# Fitting a minibinder to the helices of a GatB/Yqey domain

The surface this binder covers is a largely helical face of a GatB/Yqey domain protein from Acidobacteriaceae, where charged and polar side chains mingle with a few hydrophobic ones. The binder is a 92-residue miniprotein. Every structure and binding effect here is computed, and none is measured.

Target: MSEPGALETLISQQIVTAMKAHDADRTGALRLIKNALKNKSIEKRAPLTQAEGEQTLASMIKQRRDSIEQFSKGNRPDLVAKEQAEIVIIEEFLPKALDEAGLAALVSEALAELEGSLGHKPTQKEIGPAMKAVQGKLQAASLRADGRAVSELVKKALAG

Starting design: MRFRPRSVRRVEDGGTFVLNIELEREDGGRREILRFSFRFPSLREQVRAANFYRQQSMAAAARGDQEATDLAEALRRALGYAADPDEEVEFE

The predicted pose of the binder on its target:
């Protein structure tokens, strides 16, 4: 478990590294991230937890995807490319997103492990332990998935 | 492309700060330096200003105003960069 403020510290360290490498685009993107995280930390009056920092980064990505849509419509592929490059850098600091097929496989794996622990096939009575097992595997693999999609897949698997 | 940030200098002024921004404009082979000064009571207002120019750039792009798009985008970048007190950040 990362200490509060760890992401903020990492970003500051990465800025120094990027500046020394004369990587102006990366330095610029990291300074944008630093500003957003610092602003959130000031609002909270405390260092950010890892989850709070990641939520801030996710919001930054959504904002840039909205810009990409508008710049595409405005026939500005140069600005689309700049926004996309910033998203790539921001994503370096987020867990990898799991697609639907990968999530289904992870859920199946988690339920097979739970079955071994219980001594019987899990049913809907075990939805709590099943959700915990799936969430634990996601965290252990440093992956992220939509919580609604996880819940739907677990419920489906327990019914059958 | 027609406007790009050249530098941002943060100057402390009591309980507030000023961002002095230089943009480079290129027009027909000529280069011109445009200077802007923004006073902010806090980082929150700086972030809000950057978000404002993001919206302005998107709106200008939607109406096909390329010069306004480029100007707002350059200001968004300059206003969004973290600068330490009394630091000057130079862009490529």
């Amino acid at each position: 478990m990362s200490e509060p403020g760890a992401l903020e510290t990492l970003i500051s360290q990465q800025i120094v590294t990027a500046m020394k490498a004369h990587d102006a685009d990366r330095t610029g993107a990291l300074r944008l991230i630093k500003n957003a995280l610092k602003n959130k930390s000031i609002e909270k009056r405390a260092p950010l937890t890892q989850a709070e920092g990641e939520q801030t980064l996710a919001s930054m990505i959504k904002q840039r995807r909205d810009s990409i849509e508008q710049f595409s419509k405005g026939n500005r592929p140069d600005l689309v490319a700049k926004e996309q490059a910033e998203i790539v850098i921001i994503e370096e600091f987020l867990p990898k997103a799991l697609d639907e097929a990968g999530l289904a496989a992870l859920v199946s794996e988690a339920l097979a492990e739970l079955e071994g622990s219980l001594g019987h096939k899990p049913t809907q009575k075990e939805i709590g332990p099943a959700m915990k097992a799936v969430q634990g595997k996601l965290q252990a693999a440093s992956l992220r998935a939509d919580g609604r999609a996880v819940s739907e897949l677990v419920k489906k698997a327990l019914a059958g | 492309m027609r406007f790009r940030p050249r530098s941002v200098r943060r100057v402390e002024d009591g309980g507030t700060f000023v961002l002095n921004i230089e943009l480079e404009r290129e027009d027909g082979g000529r280069r011109e330096i445009l200077r802007f000064s923004f006073r902010f009571p806090s980082l929150r207002e700086q972030v809000r200003a950057a978000n404002f120019y993001r919206q302005q750039s998107m709106a200008a792009a939607a109406r096909g105003d390329q010069e306004a798009t480029d100007l707002a985008e350059a200001l968004r970048r300059a206003l969004g960069y973290a600068a330490d007190p009394d630091e000057e950040v130079e862009f490529e």

Each trial makes replacements in the working design, the best binder so far.

## The binder's first helix

What is the expected affinity change for Leu43Lys with Asn51Tyr?

Result: A large decrease. Binder Leu43 lies against target Lys38, Asn39 and Ile42, whereas lysine trades that packing for a hydrogen bond to target Asn35. At binder position 51, tyrosine loses asparagine's hydrogen bond to target Gln63. Either loss could be responsible.

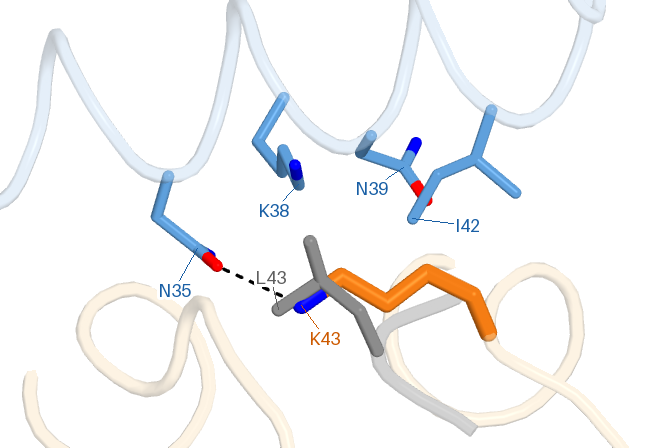
Leu43Lys beside target Asn35, Lys38, Asn39 and Ile42, with the old side chain gray, the new one orange and target residues blue. Throughout, dashed lines are the polar contacts of just the one model drawn; the description keeps to bonds found in a majority of the models.

Would Arg54Lys with Ala61Gln hurt binding?

Result: Yes, it is predicted to hurt badly. Binder Arg54 packs against target Gln63 and Arg64, hydrogen-bonds to Ser67 and forms a salt bridge with Glu83. Lysine, lacking arginine's broad tip, keeps only the bridge. Binder Gln61 reaches target Gly74 and Arg76 but gives up alanine's contact with Phe71. The two effects cannot be separated.

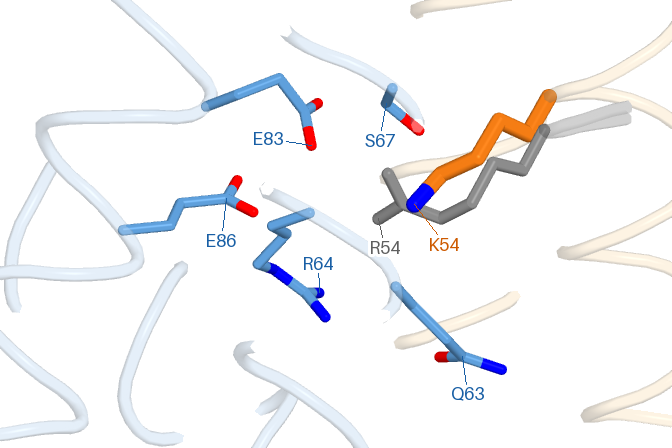
Arg54Lys with target Gln63, Arg64, Ser67 and Glu83.

How should Met58Leu rank against the working design?

Result: About level in predicted binding. Leucine covers target Ser67, Gln70 and Phe71 just as methionine does, suggesting that either hydrophobic shape suits this patch.

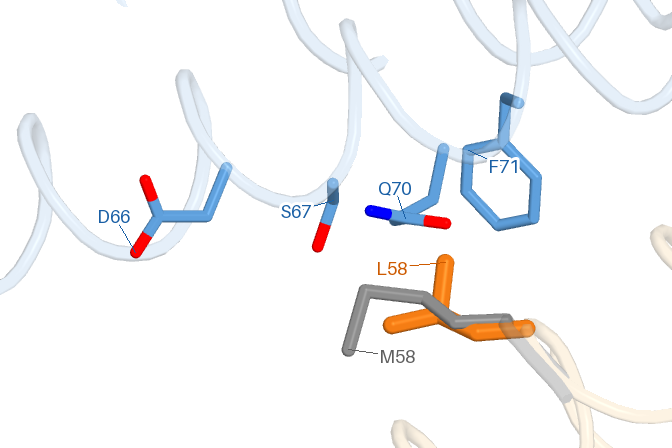
Met58Leu with target Ser67, Gln70 and Phe71.

## The binder's second helix

Consider Gln66Pro. Does it raise, lower or preserve binding?

Result: It preserves predicted binding. Glutamine's hydrogen bond to target Arg76 dwindles to a glancing contact, so that bond seems dispensable. Proline probably fits because this position is near the start of the helix.

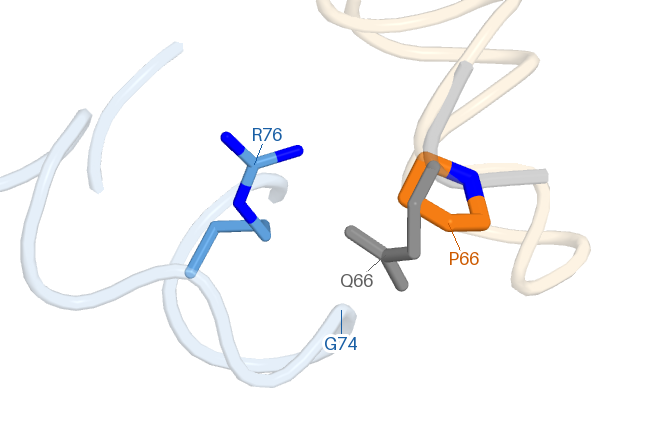
Gln66Pro near target Gly74 and Arg76.

What affinity change is expected from Asp70Thr with Leu79Arg?

Result: A steep drop. Binder Asp70 forms a salt bridge with target Arg76, which neutral threonine cannot reproduce, while binder Leu79 only grazes target Asn35. The variant cannot be placed reliably on the target, so its contacts are unknown and either replacement may be at fault.

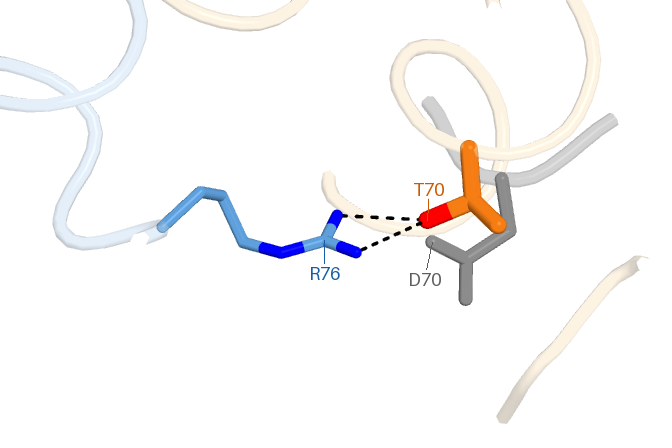
Asp70Thr with target Arg76.

Would Asp70Lys with Glu73Asp weaken the binder's hold?

Result: Yes, severely, according to the prediction. Lysine puts a positive charge where the binder meets target Arg76. Aspartate shortens a side chain that rests on target Leu79, while keeping its negative charge. Repulsion from that arginine is a plausible cause, but no dependable complex emerges to check it.

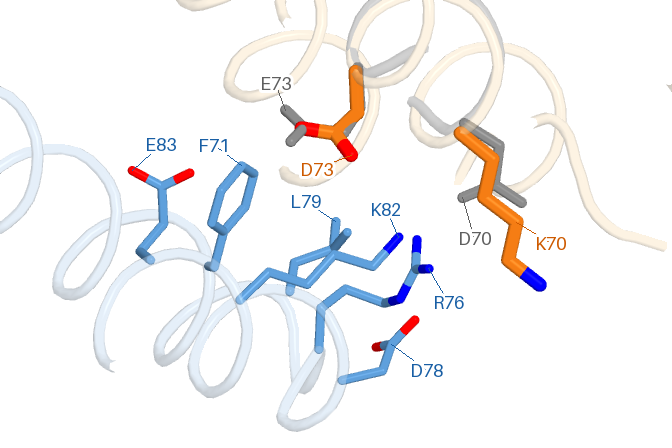
Asp70Lys and Glu73Asp with target Phe71, Arg76, Leu79 and Glu83.

## Across both helices and the adjoining loop

Where should Arg44His with Ala82Leu rank?

Result: Level with the working design in modelled binding. At binder position 44, histidine loses a backbone hydrogen bond to target Asn39. Binder Leu82 keeps alanine's backbone bond to target Arg31 and shifts its packing toward Lys38, while binder Asp84 loses its salt bridge to target Lys34. These changes may be minor or may offset each other.

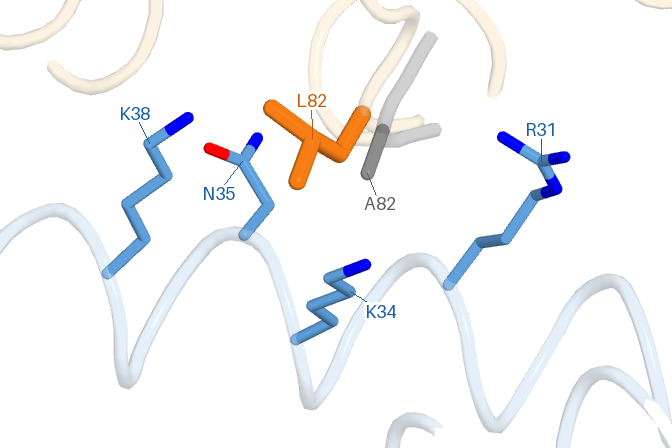
Ala82Leu with target Arg31, Lys34, Asn35 and Lys38.

Take Asp70Pro alone. Does binding rise, fall or hold?

Result: Predicted binding falls sharply, and the binder's placement becomes uncertain. All three substitutes tried here remove the acid that pairs with target Arg76, which suggests the salt bridge matters. Proline may also distort the helix, however, so even this single replacement does not isolate the charge.

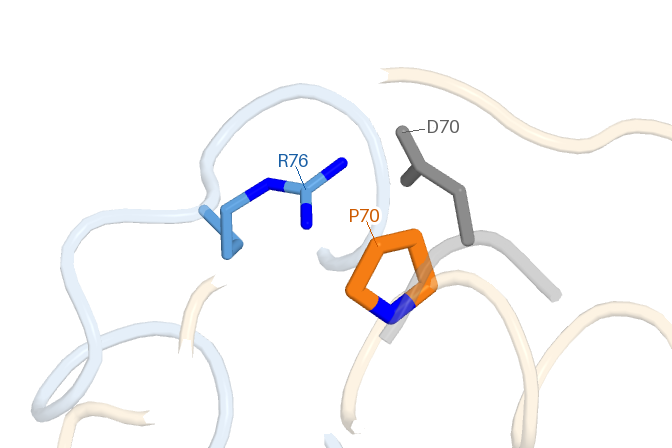
Asp70Pro with target Arg76.

What is the expected affinity change for Leu43Val?

Result: None to speak of. Valine retains the packing against target Lys38, Asn39 and Ile42 that lysine gave up. A smaller hydrophobic side chain appears to be enough.

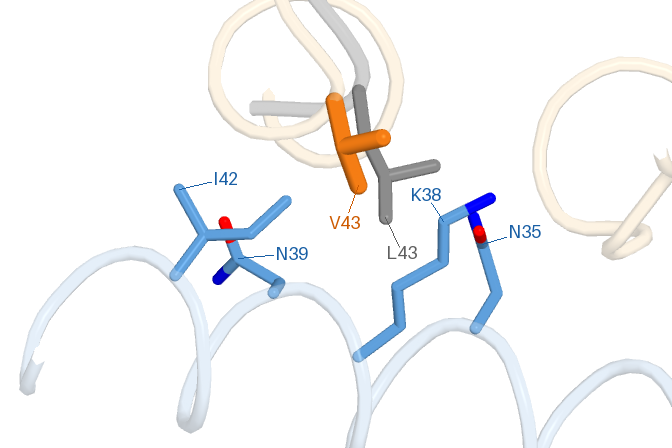
Leu43Val with target Lys38, Asn39 and Ile42.

Would Glu87Thr hurt binding?

Result: No, little effect is predicted. The salt bridge to target Arg31 disappears, as do binder Ala82's contacts with target Arg31 and Lys34. These loop contacts seem to contribute little, perhaps because water competes well for them.

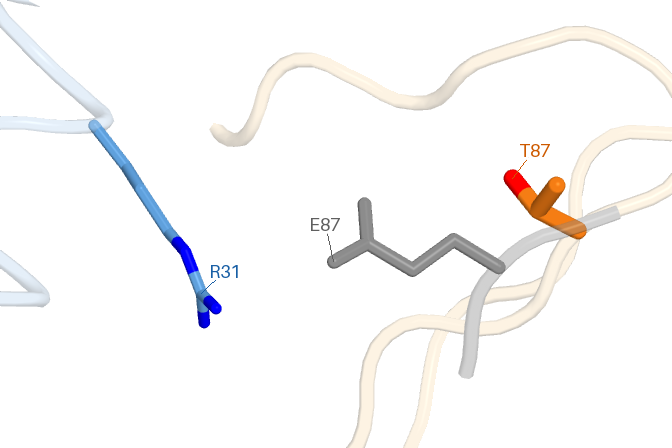
Glu87Thr with target Arg31.

How should the binder's Arg76Glu variant rank?

Result: Level with the working design in computed binding. Binder Arg76 bridges to target Glu83 and Glu86 but also sits near the positive target Arg64. Glutamate makes no lasting contact, while binder Glu73 gains a salt bridge to target Lys82. That gain and the relief of repulsion may balance the lost bridges.

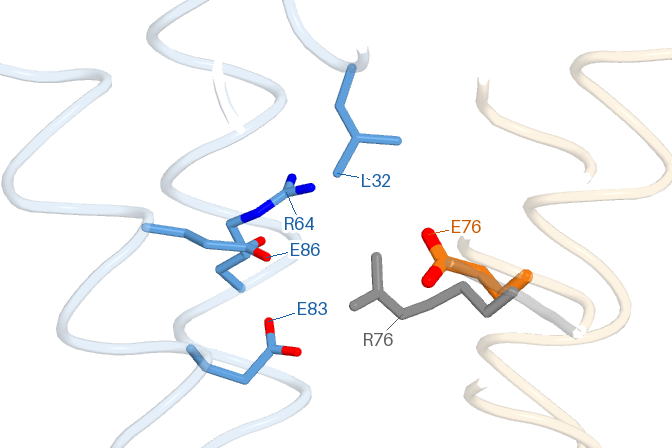
Binder Arg76Glu with target Arg64, Glu83 and Glu86.

Consider Met58Lys. Does it raise, lower or preserve binding?

Result: It greatly lowers predicted binding, leaving no trustworthy bound structure. Methionine and leucine both cover target Ser67, Gln70 and Phe71, a patch with no charge to partner lysine. The likely lesson is that this position needs a nonpolar side chain.

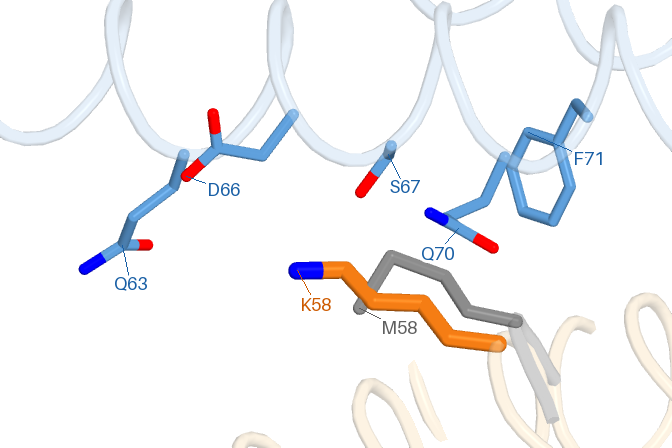
Met58Lys with target Ser67, Gln70 and Phe71.

## Helices, loops and a strand

What affinity change is expected from Glu73Val with Ala83Ser?

Result: An increase. Valine keeps glutamate's contact with target Leu79 without holding a negative charge near target Glu83. At binder position 83, alanine only brushes target Arg31, whereas serine hydrogen-bonds to Asn35 and makes a backbone bond to Lys38. Binder Asp84 gains a salt bridge to that lysine, although binder Ala82 loses its contacts with target Arg31 and Lys34. Either replacement could supply the benefit, and both enter the working design.

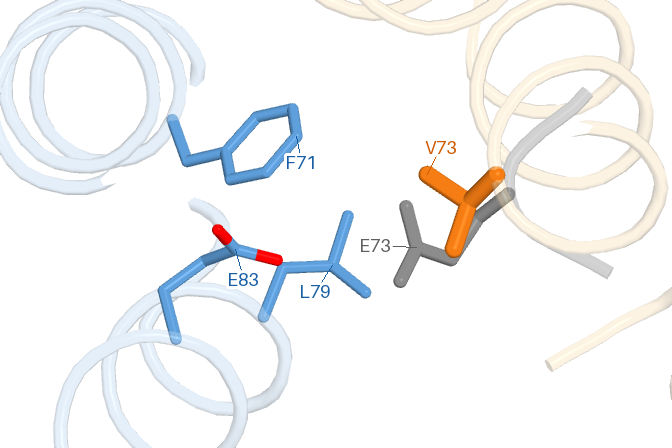
Glu73Val with target Phe71, Leu79 and Glu83.

Would Glu26Gln hurt how the binder sticks?

Result: No, it is predicted to help. Neither side chain in this binder loop makes sustained contact with the target. Elsewhere, binder Glu87 gains a salt bridge to target Lys34, and binder Phe91 settles against target Gly28. The effect seems indirect, and the contacts do not reveal how it arises. Gln26 joins the working design.

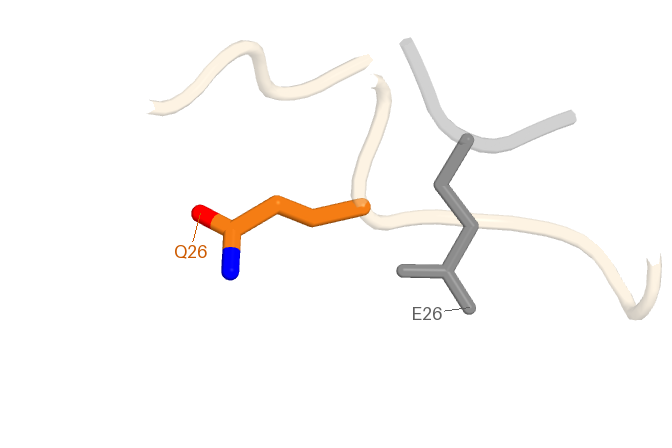
Glu26Gln, with the old binder laid onto the new pose and no target residue near enough to draw.

How should Val47Gly with Val89Leu rank?

Result: Below the working design in predicted binding, so neither is kept. Glycine removes valine's packing against target Asn39 and may loosen the first helix. Binder Leu89, on a strand, still meets target Arg31. Binder Gly80 and Ser83 gain contacts with target Asn35, but binder Arg76, Tyr81 and Phe91 lose theirs with target Glu86, Arg31 and Gly28, respectively. Glycine is the more obvious suspect, though it is not tried alone.

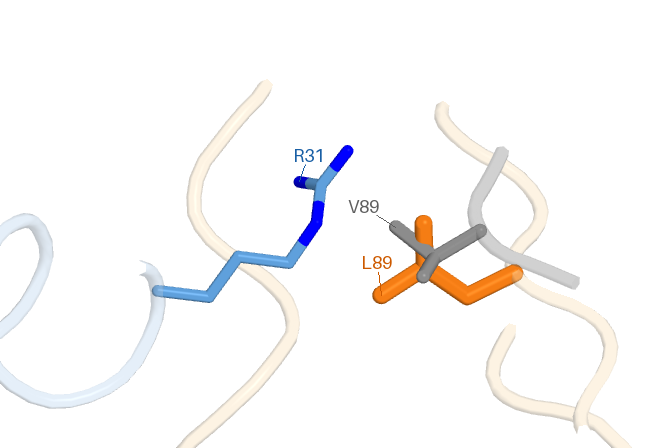
Val89Leu with target Arg31.

## The whole interface

The best design carries Glu26Gln, Glu73Val and Ala83Ser. Its predicted binding exceeds that of the start, and its interface is modelled with confidence.

Final design: MRFRPRSVRRVEDGGTFVLNIELERQDGGRREILRFSFRFPSLREQVRAANFYRQQSMAAAARGDQEATDLAVALRRALGYASDPDEEVEFE

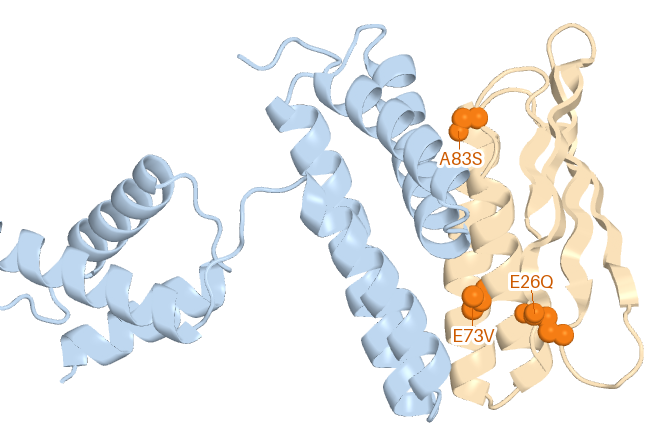
The final complex, with the target pale blue, the binder pale orange and side chains that differ from the start as orange spheres.

The predictions favor nonpolar cover around target Phe71: methionine or leucine at binder position 58, with Ala61 and Val73 nearby. They also favor leucine or valine at binder position 43, against target Lys38, Asn39 and Ile42, and an aspartate at binder position 70, facing target Arg76.

Paired replacements give more tentative support for keeping binder Val47, Asn51 and Arg54, and for a serine at binder position 83 that hydrogen-bonds to target Asn35. Neutral glutamine is preferred over glutamate at binder position 26, for unclear reasons. Binder positions 66, 76 and 87 each tolerate losing their polar contacts in the starting design.

The clearest things to avoid, as modelled, are lysine at binder position 58 and proline at 70. Any other loss of the binder's acid at 70, or a charge at 43, also looks risky.